# Designing a minibinder against a sulfurtransferase

The target was a sulfurtransferase from Pseudomonadota.

Target sequence: MTGHFAGDVSPQQAWQRLSDTPDAVLLDVRTKAEWVFVGGPDLGGLGRTVVQIEWQTFPGLARNPAFVEDVRARGVATSRPVYVICRSGVRSRAAAEALAEVGYTTHNVADGFEGQLDAAGHRGVGGWRAAGLPWKQT

Starting binder sequence: DFLERVALKVRKGEPLSKEETELFVEFLQYILASMKEEGESENDKEYKRKKRMLEYYERELKKFQ

Computed backbone of the complex, before any changes:
Amino acid sequence: MTGHFAGDVSPQQAWQRLSDTPDAVLLDVRTKAEWVFVGGPDLGGLGRTVVQIEWQTFPGLARNPAFVEDVRARGVATSRPVYVICRSGVRSRAAAEALAEVGYTTHNVADGFEGQLDAAGHRGVGGWRAAGLPWKQT
Amino acid sequence: DFLERVALKVRKGEPLSKEETELFVEFLQYILASMKEEGESENDKEYKRKKRMLEYYERELKKFQ
Repeated sequence: MTGHFAGDVSPQQAWQRLSDTPDAVLLDVRTKAEWVFVGGPDLGGLGRTVVQIEWQTFPGLARNPAFVEDVRARGVATSRPVYVICRSGVRSRAAAEALAEVGYTTHNVADGFEGQLDAAGHRGVGGWRAAGLPWKQT
Repeated sequence: DFLERVALKVRKGEPLSKEETELFVEFLQYILASMKEEGESENDKEYKRKKRMLEYYERELKKFQ
């Protein structure tokens, strides 16, 4: 298997690549609780849906031991480029690397859905929402 | 399902049951811990807001005891 972790992309780059590549997948690895309480990316304007598979489950916060199997069961073939997103980019990097080990070409969405603090400790310098990209709360 | 019901009640400001409050407290604890692990200061405005919310629901939870 010849998977590859292709590194970080900005939220804007991920959006552009998802827009240009119908087979590409946005994979949200946050907990279901985060989707429900916070909301998440909305690909409806592209006629697509976000694939949601938890890297860590809630409640209990254990690593999802079936993560790779769950991704495959959702129809994400290894031929499809995968853009992985979480809250801030930390969990999604781990998930992207794990998928690369099993044959996927993966990218981490830098700063995630909500963004990270910058070097001075200020929130809001990145992330899907700060980039003005479509998102929704259920 | 249970998560979705709790989220709806929180958005609407409806009272939560004991079990619903326990879930939301656990969620707020998780998020605050994650924010600290990722380097957010306790002086950050969003951290403080979530902390106040956690404290409110912790007080609500004590009322069931």

All structures and binding outcomes described here were predicted computationally, and none was measured.

## The first helix and the acidic end of the second

The first variant changed binder phenylalanine 24 to alanine and glutamate 40 to leucine, which made predicted binding far worse than for the starting design. Phe24, in the second helix, had rested against the target's Phe37, while Glu40, in the following loop, had formed salt bridges with the target's Arg87 and Arg123. The variant could not be placed reliably on the target, and losing either the ring or the charge may have been responsible.

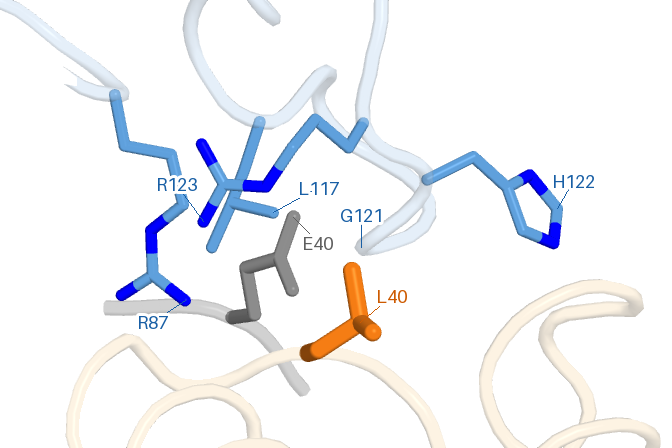
Glutamate 40 to leucine near the target's Arg87 and Arg123, with the old side chain gray, the new one orange and target residues blue. In every panel, a dashed line is a polar contact in that particular model; the text follows the consensus of the predictions, so the two can differ.

Changing leucine 3 to methionine and glutamate 38 to aspartate raised the predicted affinity. In the first helix, Met3 kept leucine's contacts with the target's Lys32, Ala33 and Phe37 and also reached Val36 and Phe58, plausibly because its longer, flexible chain could follow that surface. In the second helix, Asp38 preserved the salt bridge to the target's Arg87, the hydrogen bond to Ser88 and the contact with Val90. Both substitutions entered the baseline, the best design so far.

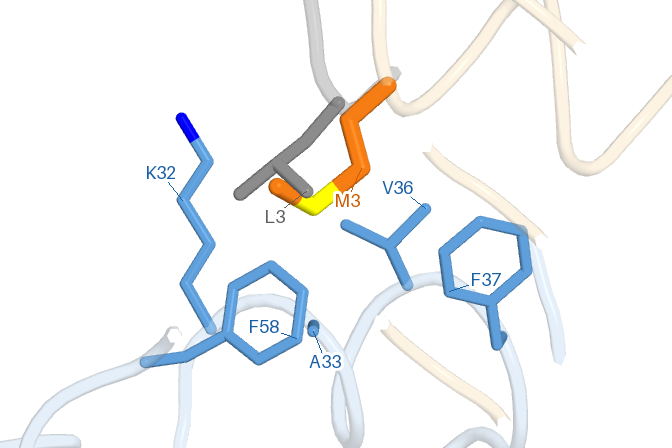
Leucine 3 to methionine among the target's Lys32, Ala33, Val36, Phe37 and Phe58.

With alanine 7 to arginine and glutamate 40 to aspartate, the binder was predicted to bind more weakly than the baseline. Arg7, in the first helix, still touched the target's Val36 and Phe37, and Asp40 kept the salt bridges while adding the target's Leu117. However, binder Met3 left the target's Phe37, and binder Arg11 lost its hydrogen bond to the target's Thr138 backbone. A long, charged side chain may have disturbed how the helix sat.

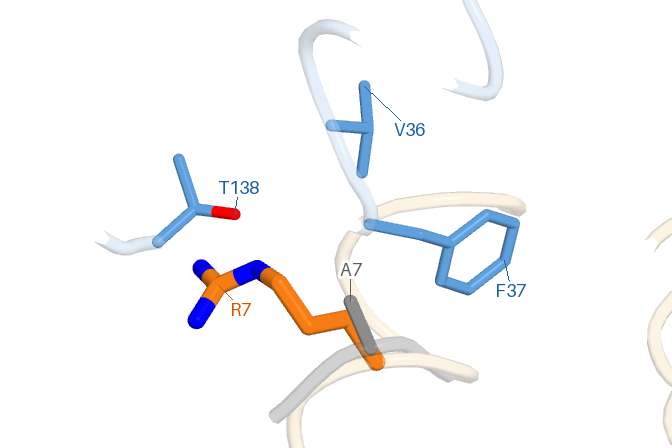
Alanine 7 to arginine beside the target's Val36, Phe37 and Thr138.

For methionine 3 to tryptophan with serine 34 to tyrosine, computed binding strength fell far below the baseline. Trp3 touched the same target residues as methionine, while Tyr34, in the second helix, replaced serine's hydrogen bond to the target's Arg87 with simple contact. The binder shifted, pulling its Glu4 and Ala7 off the target's Val36, which suggested that one or both rings were too bulky.

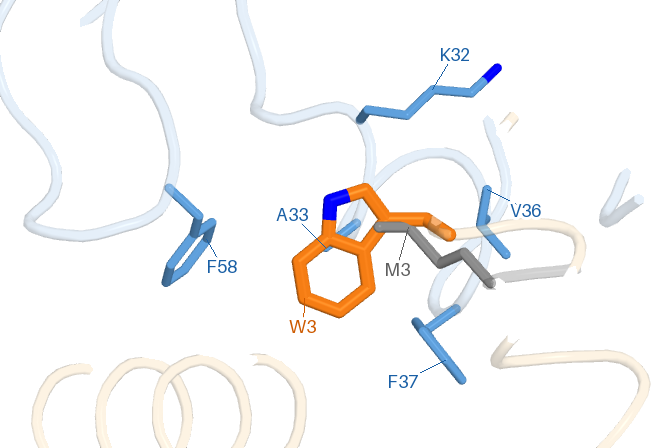
Methionine 3 to tryptophan among the target's Lys32, Ala33, Val36, Phe37 and Phe58.

Valine 6 to threonine and glutamate 37 to glutamine made the binder bind better in the prediction. Thr6, similar in shape to valine, stayed against the target's Phe37. Binder Gln37, in the second helix, kept the hydrogen bond to the target's Gln56 without carrying a charge. Binder Tyr30 gained contact with the target's Pro59, but such small differences did not clearly explain the improvement. This variant became the baseline.

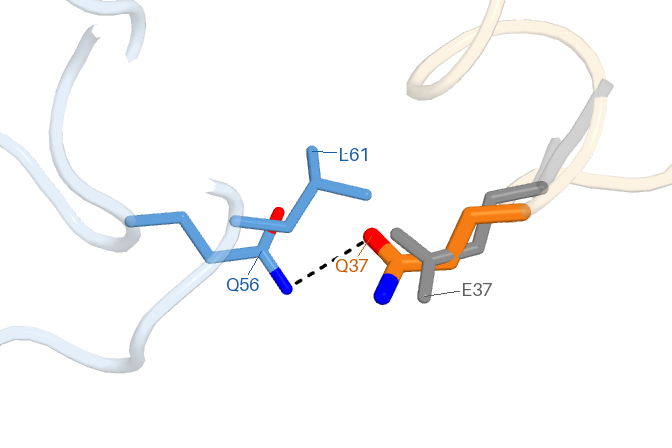
Glutamate 37 to glutamine near the target's Gln56 and Leu61.

## Around the target's phenylalanines

Changing methionine 3 to phenylalanine and phenylalanine 27 to alanine sharply lowered the predicted affinity. From the second helix, Phe27 had covered the target's Ala33, Glu34, Phe37 and Phe58, whereas alanine reached only Phe58. The binder moved, and its positions 3, 6 and 7 all lost the target's Phe37. The new ring on the first helix apparently could not make up for the one removed from the second.

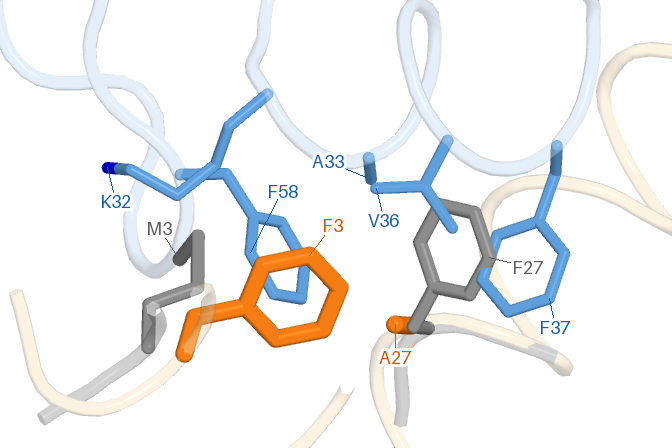
Methionine 3 to phenylalanine and phenylalanine 27 to alanine near the target's Ala33, Phe37 and Phe58, with the old binder laid onto the new pose.

Following methionine 3 to isoleucine and phenylalanine 24 to methionine, modelled binding was much weaker. Ile3 retained the target's Val36 and Phe37 but missed Ala33 and Phe58, consistent with a shorter, branched chain having less reach. Met24 still met the target's Phe37, though without an aromatic ring, and binder Thr6 lost that contact.

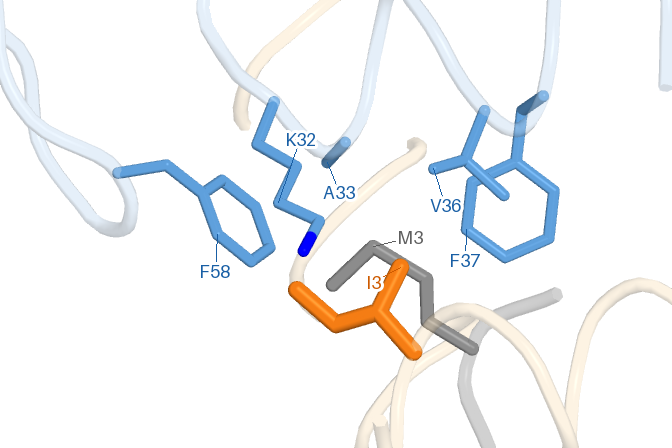
Methionine 3 to isoleucine near the target's Ala33, Val36, Phe37 and Phe58.

## Along the second helix and beyond

Predicted binding strength with serine 34 to tyrosine and aspartate 38 to asparagine was far lower than for the baseline. Tyr34 lay against the target's Arg87 and Arg91, hydrogen-bonding to the latter. Neutral Asn38 lost the salt bridge to Arg87 and only grazed the target's Val90, while binder Gln37 lost its hydrogen bond to the target's Gln56. Tyrosine's new contacts may not have repaid its bulk or the missing charge.

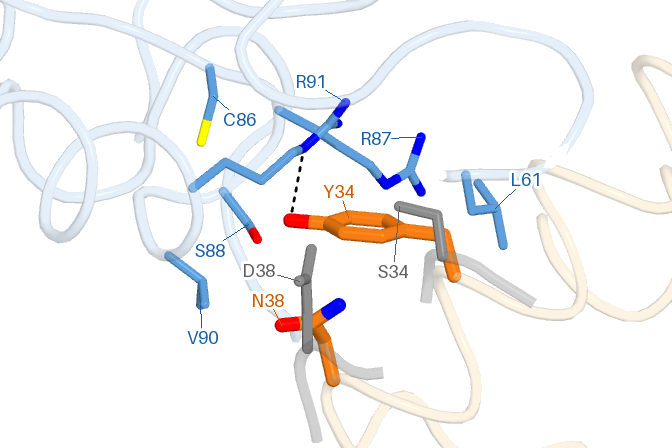
Serine 34 to tyrosine and aspartate 38 to asparagine near the target's Arg87, Ser88, Val90 and Arg91.

Tyrosine 30 to histidine, paired with serine 34 to valine, improved predicted binding. His30 kept tyrosine's contacts with the target's Thr31, Phe58 and Leu61, and its smaller, polar ring formed hydrogen bonds to Thr31 and the Pro59 backbone. Val34 traded serine's hydrogen bond for contact with the target's Leu61 and Arg91. These gains seemed to outweigh binder Phe27 losing the target's Glu34 and Phe58, and both substitutions were carried forward.

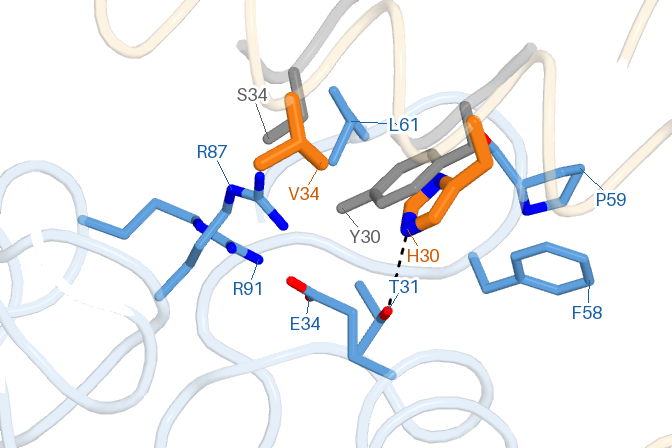
Tyrosine 30 to histidine and serine 34 to valine near the target's Thr31, Pro59, Leu61 and Arg91.

Changing lysine 45 to proline and methionine 53 to lysine left the predicted affinity essentially unchanged. Neither of these third-helix positions had touched the target consistently. Pro45 now met the target's Gly121 and His122, to no evident benefit, while Lys53 made no lasting contact. The baseline was kept.

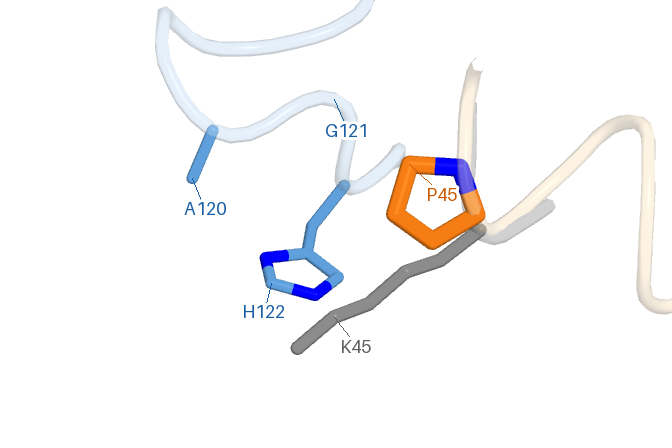
Lysine 45 to proline beside the target's Ala120, Gly121 and His122.

## Across the two contacting helices

After glutamate 4 to leucine and leucine 23 to histidine, the binder was expected to bind much more weakly. Leu4 still touched the target's Val36, and His23, in the second helix, still touched Phe37 and Phe58, so the contacts did not explain the drop. One possibility was the cost of burying polar histidine against nonpolar rings.

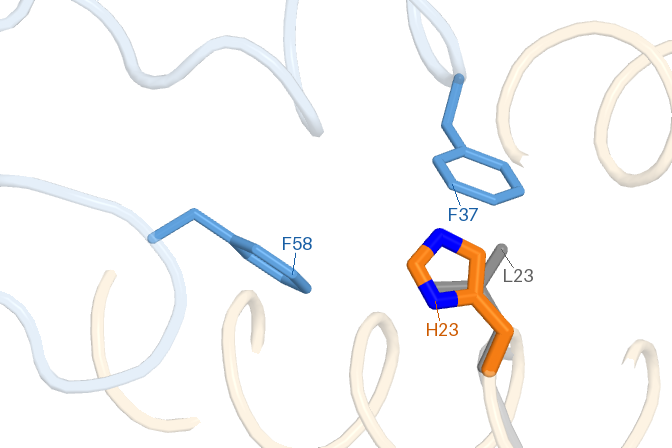
Leucine 23 to histidine beside the target's Phe37 and Phe58.

Computed binding strength for alanine 7 to tyrosine with valine 34 to alanine was far below the baseline. Tyr7 kept the target's Val36 and Phe37 and added a hydrogen bond to Gln137. Ala34, however, lost the target's Leu61 and Arg91 and merely brushed Arg87. Binder His30 and Gln37 also lost hydrogen bonds, to the target's Pro59 backbone and Gln56 respectively. Either crowding at position 7 or a gap at position 34 could have loosened the second helix's hold.

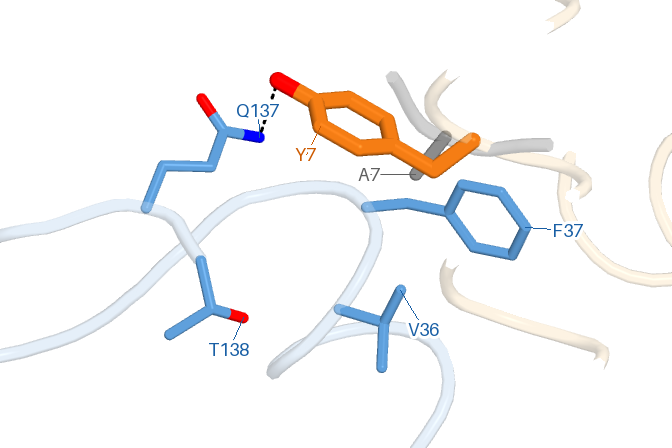
Alanine 7 to tyrosine near the target's Val36, Phe37, Gln137 and Thr138.

Glutamine 37 to leucine and lysine 45 to arginine made little difference to predicted binding. Leu37 exchanged the hydrogen bond to the target's Gln56 for contact with Arg91, and Arg45 gained a hydrogen bond to the target's His122. The changes may have balanced out, or both positions may have mattered little. Neither was retained.

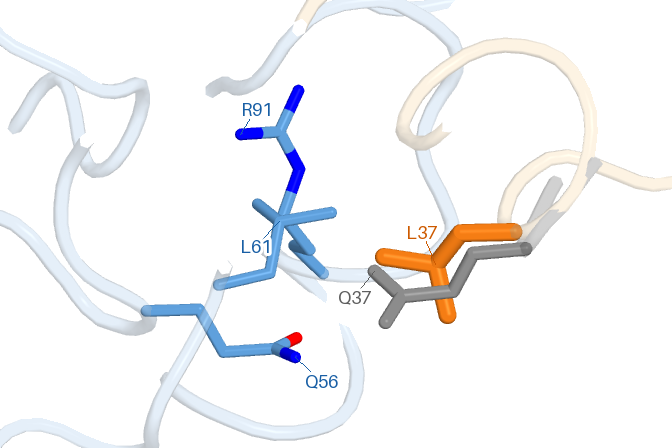
Glutamine 37 to leucine near the target's Gln56, Leu61 and Arg91.

Changing aspartate 38 to glutamate and glutamate 40 to arginine kept the modelled affinity about level. In this baseline, Asp38 contacted the target's Ser88 and Val90, and the longer Glu38 added a salt bridge to Arg87. Arg40 gave up the salt bridge to the target's Arg123 and touched Leu117, bringing its positive charge close to Arg87. The electrostatic gain and loss perhaps cancelled, and the baseline stood.

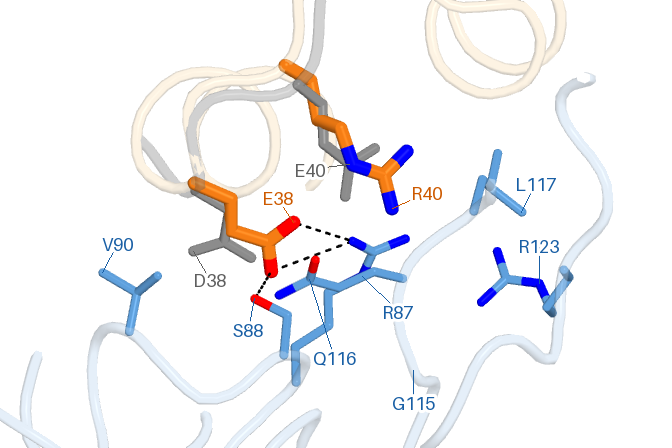
Aspartate 38 to glutamate and glutamate 40 to arginine near the target's Arg87, Ser88, Leu117 and Arg123.

Following methionine 3 to valine and phenylalanine 27 to methionine, predicted binding was far weaker. Short Val3 reached only the target's Lys32 and Val36. Met27 touched the target's Ala33, Val36 and Phe58 but lost Phe37, as did binder Ala7. Although binder Leu28 picked up that ring, the rearranged contacts appeared to be a poor replacement.

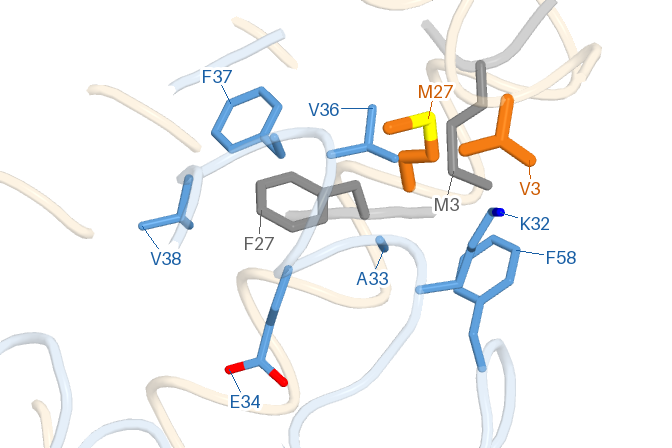
Methionine 3 to valine and phenylalanine 27 to methionine near the target's Ala33, Val36, Phe37 and Phe58.

With threonine 6 to lysine and glutamate 40 to aspartate, expected binding strength was much lower than for the baseline. Lys6 lost threonine's contact with the target's Phe37 and found no stable partner. The binder shifted, its Asp1 losing a salt bridge to the target's Lys32 and its Met3 leaving Lys32 and Ala33. Asp40 paired with both Arg87 and Arg123 on the target, so the displaced first helix seemed the likelier cause.

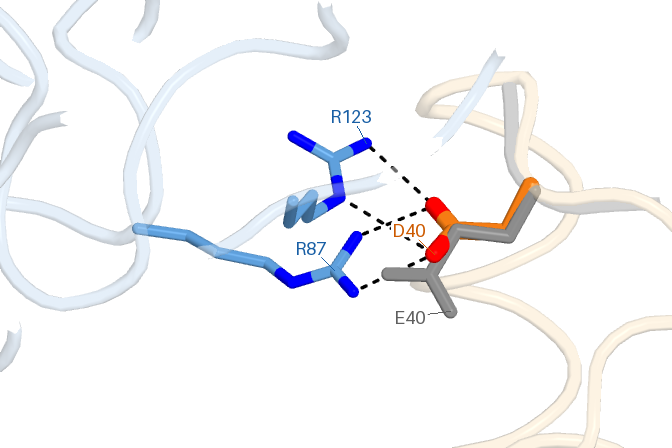
Glutamate 40 to aspartate near the target's Arg87 and Arg123, with the old binder laid onto the new pose.

## The whole interface

The best design carried Met3, Thr6, His30, Val34, Gln37 and Asp38. It was predicted to bind far better than the starting design, with a confidently modelled interface.

Final binder sequence: DFMERTALKVRKGEPLSKEETELFVEFLQHILAVMKQDGESENDKEYKRKKRMLEYYERELKKFQ

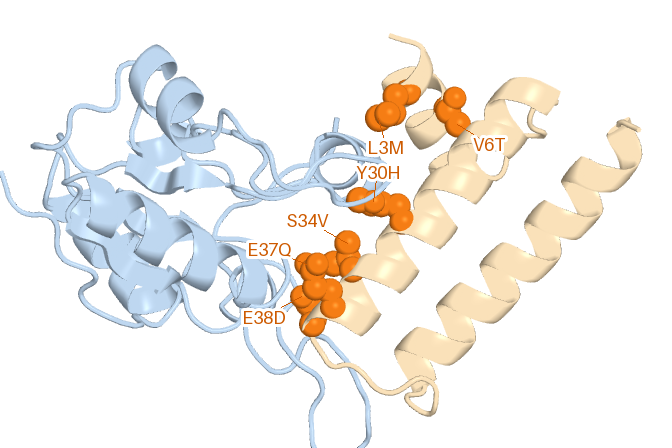
The final complex, with the target pale blue, the binder pale orange and side chains that differ from the start as orange spheres.

Substitutions always came in pairs, so preferences at single positions remained inferences. The predictions favored close, largely nonpolar cover over the target's Ala33, Val36, Phe37 and Phe58. That meant flexible methionine at binder position 3, small residues at 6 and 7, leucine at 23, and phenylalanines at 24 and 27. Further along, they favored histidine at 30 to hydrogen-bond with the target's Thr31 and Pro59 backbone, and valine at 34 against its Leu61 and Arg91. An acid at binder position 38 suited the target's Arg87 and Ser88. Glutamate at 40 paired with the target's Arg123, though arginine was tolerated alongside binder Glu38. Binder positions 37, 45 and 53 appeared more forgiving.

The changes to avoid, judging by the variants predicted to bind worse, were aromatic or beta-branched residues at binder position 3, long or bulky ones at 6 and 7, and histidine at 23. The predictions also disfavored variants that removed the rings at 24 or 27, placed tyrosine or alanine at 34, neutralized 38, or put leucine or aspartate at 40.